The binder covers a patch of strands and loops formed mainly by the two ends of its target's sequence. That target is the mouse T-cell receptor beta chain V region 3H.25.

Target sequence: SKVIQTPRYLVKGQGQKAKMRCIPEKGHPVVFWYQQNKNNEFKFLINFQNQEVLQQIDMTEKRFSAECPSNSPCSLEIQSSEAGDSALYLCASSLFGTSDYTFGSGTRLLVIGKA

Starting design, a helical minibinder of 72 residues: MESPFQTLVRNPPGVDLPVIREMRREFEEDERENGDDPKDADFYRDASRGFDYLERKAEEEEEEEEEELRRR

A model of the two together, with the target as the first chain:
């Protein structure tokens, strides 16, 4: 009865791809991804019902790649990391998409310069 | 321009030894999966030096705290 996110911490250089994974709670077909900033504000990125994207913001469509395959973990990938991408990325799942959300512990992404 | 090593040393993601070790373990896994790309080799090498420094510093701080407790 838990959402599993990996890795817990991810350190990447600017310009590198940054990929993180989420195993939703068993039996939950709806999966959400959020970005949490330093002020604890949640920014919705994308959600799925099963393997299909239901909604996503323009930034996600342009800068991210995401999927929820039927036989492997859901993933969120930043194509080219920027300093502004440093954040806690949260995955949540639910049965109906309207209530009773289960949240993972998050992946904390730190983007640093490559020099 | 700051290198990965300089960034980590000046802006440590945490001073808690268990957290630093967990971050290092996951960083090393990422390096195993992605570190063969020549464009990224310098990044992984330099950032690894940063984790070496941070872990050593945290270990020294715990040792100093243990010594102080023994003197009480």
């Amino acid at each position: 009865s838990k959402v599993i996110q990996t890795p817990r911490y991810l350190v990447k250089g600017q310009g590198q791809k940054a990929k993180m994974r989420c195993i939703p709670e068993k039996g939950h077909p709806v999966v959400f991804w959020y970005q949490q900033n330093k002020n604890n504000e949640f920014k919705f990125l994308i959600n799925f019902q099963n393997q299909e994207v239901l909604q996503q913001i323009d930034m996600t469509e342009k800068r991210f790649s995401a999927e929820c395959p039927s036989n492997s973990p859901c993933s969120l990938e930043i194509q080219s990391s920027e300093a502004g991408d440093s954040a806690l990325y949260l995955c949540a799942s639910s049965l109906f998409g309207t209530s009773d959300y289960t949240f993972g512990s998050g992946t904390r992404l730190l983007v640093i310069g490559k020099a | 321009m700051e290198s990965p090593f300089q960034t980590l040393v000046r802006n440590p993601p945490g001073v808690d030894l268990p957290v630093i070790r967990e971050m290092r373990r996951e960083f090393e896994e990422d390096e195993r999966e992605n570190g063969d790309d020549p464009k990224d080799a310098d990044f992984y090498r330099d950032a690894s030096r940063g984790f070496d420094y941070l872990e050593r510093k945290a270990e020294e701080e715990e040792e100093e705290e243990e010594e102080e407790l023994r003197r009480r």

All structures here are computer models, and every effect on binding is predicted from them rather than measured. Each variant is compared with the parent sequence, meaning the best design up to that point. Residues belong to the binder unless identified as the target's.

Should N11L, at a first-helix position with no lasting target contact, go into affinity maturation? No; it is predicted to undermine binding severely. The variant cannot be placed reliably on the target, so there are no contacts to explain the loss.

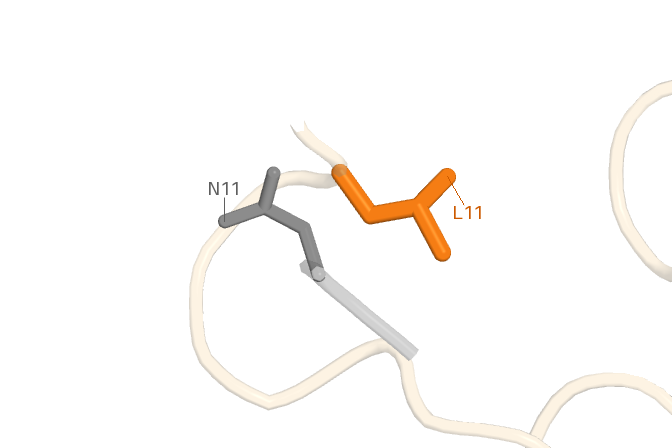
N11L, with the old side chain gray and the new one orange; target residues, blue in close-ups, are too distant to appear here. Dashes in these pictures mark polar contacts in a single prediction; only those that persist from model to model count as bonds in the text.

F43, in the third helix, rests against target V11, K12, G13, Q16, I112 and K114. With F43L, is binding tightened or loosened? Greatly loosened, by the look of the model. Leucine keeps only target G13, and the binder shifts: M23 reaches target V11 and L110, while E26 leaves target P7 and R8. The broad aromatic ring probably fills a space that leucine cannot.

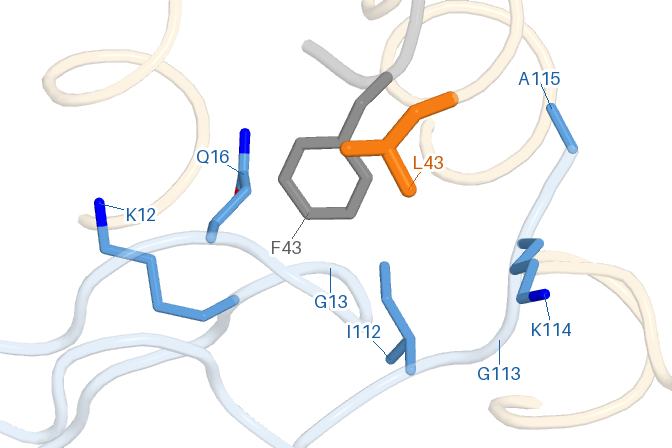
F43L among target K12, G13, Q16, I112 and K114.

E22 in the second helix lies against target Y9, while D40 in the third hydrogen-bonds to target Q16 and forms a salt bridge with target K114. What's the verdict on E22Y/D40S? Unfavourable, with much weaker predicted binding. Y22 touches target R8 and Y9, and S40 keeps the hydrogen bond, but the salt bridge disappears, and K39 and F43 also lose target K114. Removing the charge beside that lysine may be the cause, though neither mutation is tested alone.

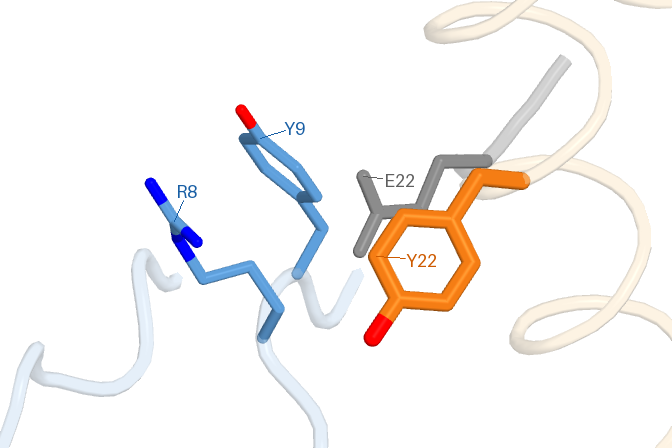
E22Y beside target R8 and Y9.

E26, in the second helix, touches target P7 and R8 and hydrogen-bonds to the backbone of target R8 and Y9. Is E26D deleterious to binding? No; it is predicted to be advantageous, and it enters the parent sequence. Aspartate gives up packing against target R8 but retains the other interactions. Its shorter, less flexible side chain may present the carboxylate to the backbone more comfortably.

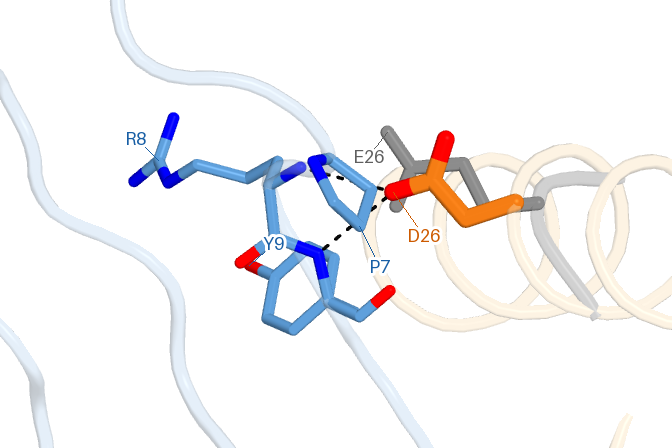
E26D beside target P7, R8 and Y9.

D26 now holds that stretch of backbone, and K39 in the third helix makes a backbone hydrogen bond to target K114. Should D26G/K39R be carried forward? No; the pair is expected to weaken binding. G26 only grazes target Y9, and R39 only grazes target K114. The missing hydrogen bonds plausibly outweigh new contacts from D30 to target L10 and E33 to target R21, but each mutation's share is unknown.

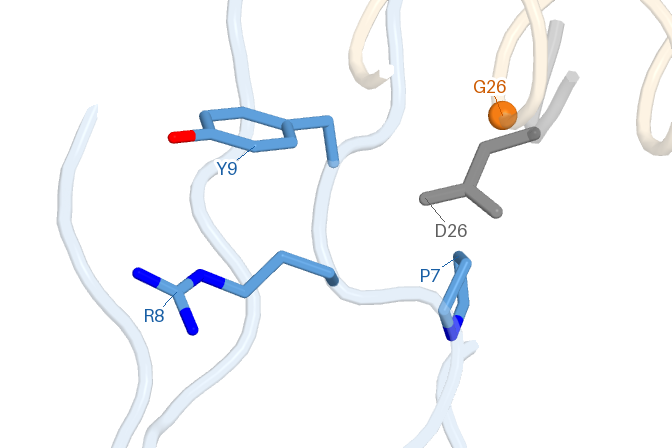
D26G with target P7, R8 and Y9.

F27 in the second helix brushes target V11, part of the patch that F43 covers. Does F27L/F43L tighten or loosen binding? It loosens it sharply in the prediction, and no dependable bound arrangement emerges. Since F43L is already damaging alone, this says little about F27L.

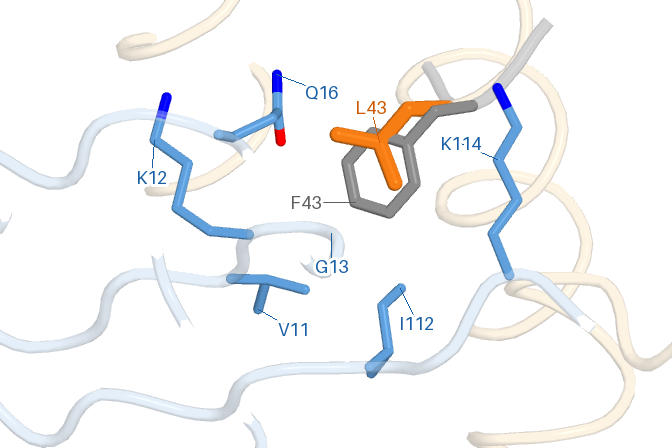
F43L with target V11, K12, G13, Q16, I112 and K114.

What's the verdict on F43D, which puts a small acid in place of the ring lying across target V11, G13, I112 and their neighbours? Unfavourable: computed binding is far weaker. The binder docks differently, with D43 touching target L10 and forming a salt bridge to target K12. The charge pair apparently cannot replace the ring's broad nonpolar contact.

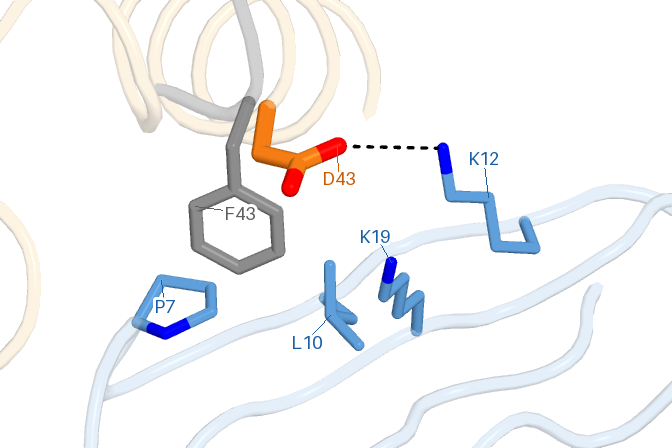
F43D near target P7, L10, K12 and K19, with the old binder overlaid on the new pose.

V19, in the second helix, leans on target Y9. Is V19T deleterious? No, it is predicted to be about neutral, and the parent sequence keeps valine. Threonine meets the same tyrosine, probably because it has a similar branched shape despite its hydroxyl group.

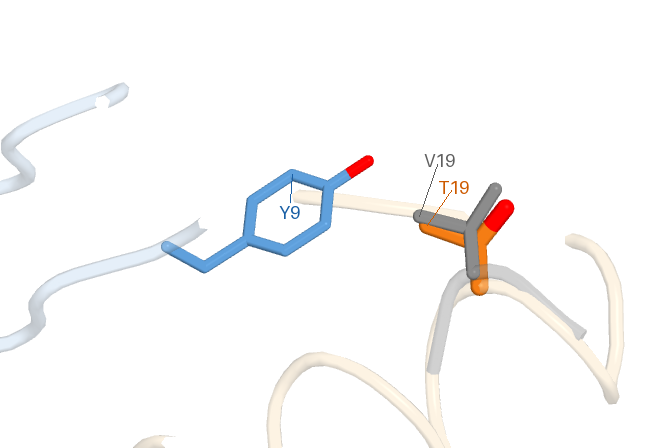
V19T beside target Y9.

Y44, in the third helix, hydrogen-bonds to target K12. Does Y44I belong in affinity maturation? No; it undermines binding in the model. Isoleucine makes no persistent target contact. D30 gains target L10 but stops packing against target K12, and K39 loses its bond to target K114. Tyrosine's reach and hydroxyl group likely help organize this area.

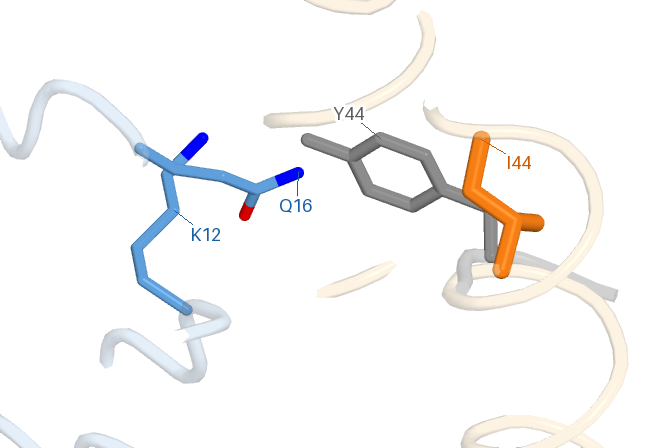
Y44I with target K12 and Q16.

S3 sits in the loop before the first helix, without a stable target contact. With S3T, is binding tightened or loosened? Tightened, according to the prediction, so S3T joins E26D in the parent sequence. T3 settles against target A115, although P4 loses target K114. Threonine's extra methyl group may supply a useful nonpolar contact with the alanine.

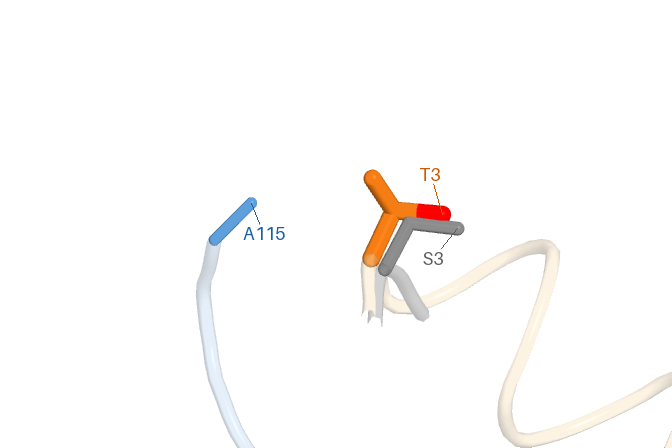
S3T beside target A115.

N34 in the second helix just skims target K12, the hydrogen-bond partner of Y44. What's the verdict on N34R/Y44Q? Unfavourable, with a large predicted loss of binding. The binder shifts, T3 leaves target A115, and Q44 finds no lasting partner. R34 bonds to the backbone of target Q14 and touches target Q16 and K114, bringing its positive charge close to the lysine's. Repulsion and the loss of tyrosine could both contribute.

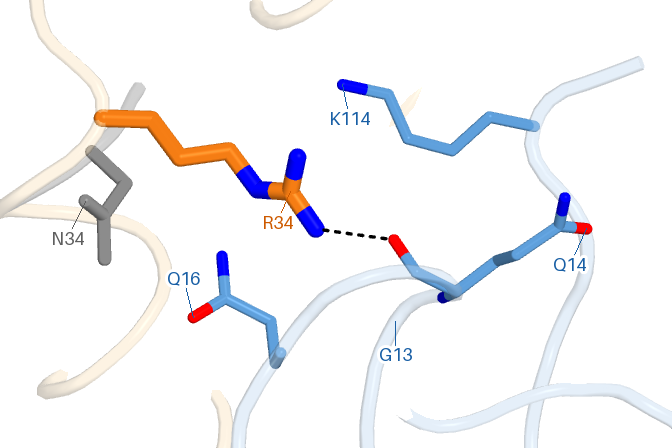
N34R near target G13, Q14, Q16 and K114, with the old binder overlaid on the new pose.

Neither N11 nor P12, in the adjoining loop, touches the target consistently. Is N11L/P12M deleterious? No; it improves modelled binding, and both mutations enter the parent sequence. L11 takes over from P13 against target L110, a natural pairing of hydrophobic side chains, and P4 regains target K114. M12 makes no regular contact. Replacing proline may free the backbone to position L11, which would explain why N11L fares so badly alone. However, E26D and S3T are now present too, so P12M cannot be given the credit.

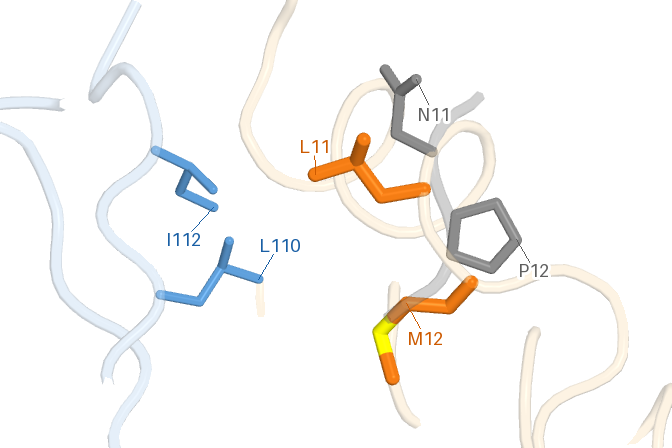
N11L/P12M with target L110 and I112.

E2, in the opening loop, lightly touches target A115, while D26 bonds to the backbone of target R8 and Y9. Should E2I/D26Y be adopted? No; it is expected to impair binding badly. I2 only skims the target's last residues. Y26 lies against target P7, R8 and Y9 without the hydrogen bonds, while V19 loses target Y9 and F43 loses target V11. Losing the carboxylate is a likely cause, though the paired change prevents certainty.

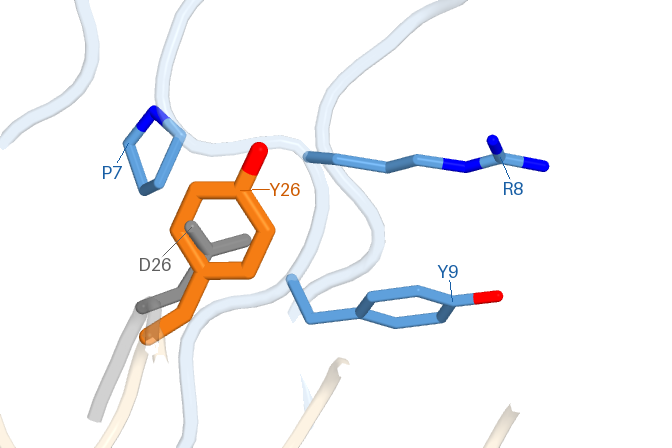
D26Y beside target P7, R8 and Y9.

F43Q puts a polar amide where the ring spans target V11 through G13, Q16, I112 and K114. Is binding tightened or loosened? Much loosened, as computed. The variant has no trustworthy placement to inspect, but the result fits a need for a large nonpolar surface here.

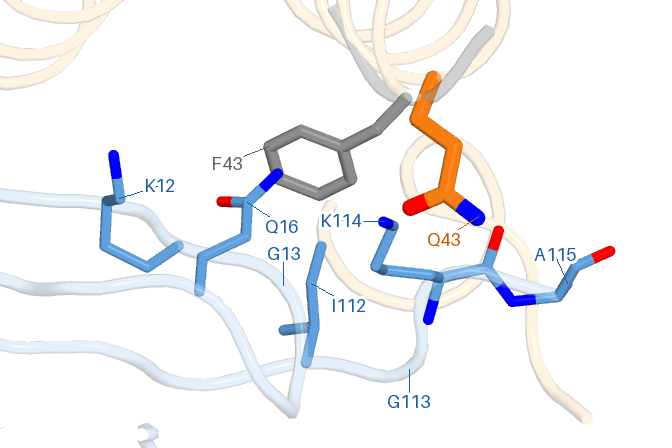
F43Q near target K12, G13, Q16, I112 and K114, with the variant overlaid on the earlier design's pose.

D40 engages target Q16 and K114, and Y44 bonds to target K12. What's the verdict on D40N/Y44W? Unfavourable: predicted binding falls steeply. N40 still touches target Q16 but makes neither the hydrogen bond nor the salt bridge, and W44 merely brushes target Q16. K39 and F43 lose target K114, as they do in the variant containing D40S. Keeping size at one position and aromatic character at the other seems insufficient without the original polar groups.

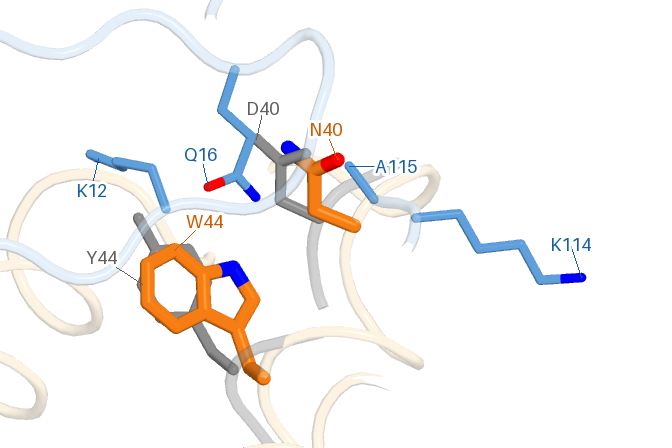
D40N/Y44W with target K12, Q16, K114 and A115.

Is V19L, which enlarges a side chain resting on target Y9, deleterious? No, predicted binding is essentially unchanged, and valine stays. Leucine touches the same tyrosine, while E22 loses contact with target R8. Together with V19T, this suggests that the position tolerates modest changes in size and polarity.

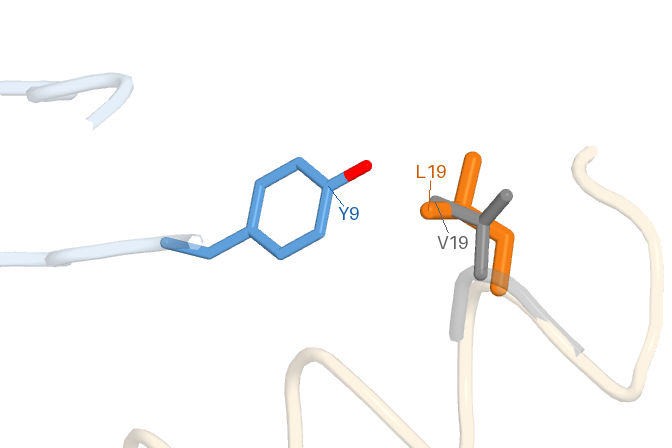
V19L beside target Y9.

The best design overall is S3T/N11L/P12M/E26D. Its interface is modelled with confidence, and it is predicted to bind far better than the starting design.

Final sequence: METPFQTLVRLMPGVDLPVIREMRRDFEEDERENGDDPKDADFYRDASRGFDYLERKAEEEEEEEEEELRRR

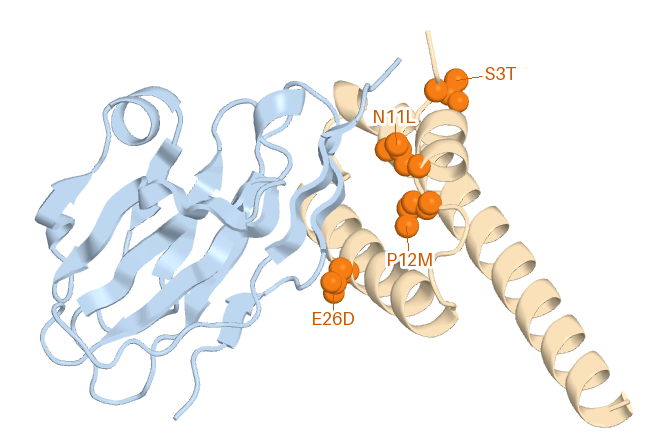
The final complex, with the target pale blue, the binder pale orange and the side chains changed by S3T/N11L/P12M/E26D as orange spheres.

Against this target, the predictions most clearly favour phenylalanine at binder position 43, bridging the target's early and late segments. Around it they favour polar partners for the target's lysines: an acid at 40 for target K114, judging from paired mutations, and tyrosine at 44 for target K12. At 26 they prefer a short carboxylate that bonds to the backbone of target R8 and Y9. Threonine at 3 adds contact with target A115, and leucine at 11, accompanied by methionine at 12, covers target L110. Position 19 accepts valine, threonine or leucine against target Y9.

The predictions argue against smaller or polar replacements for F43, against adding N11L alone to the starting design, and against giving up the hydrogen bonds and salt bridge made from positions 26, 40 and 44, even when new contacts appear elsewhere.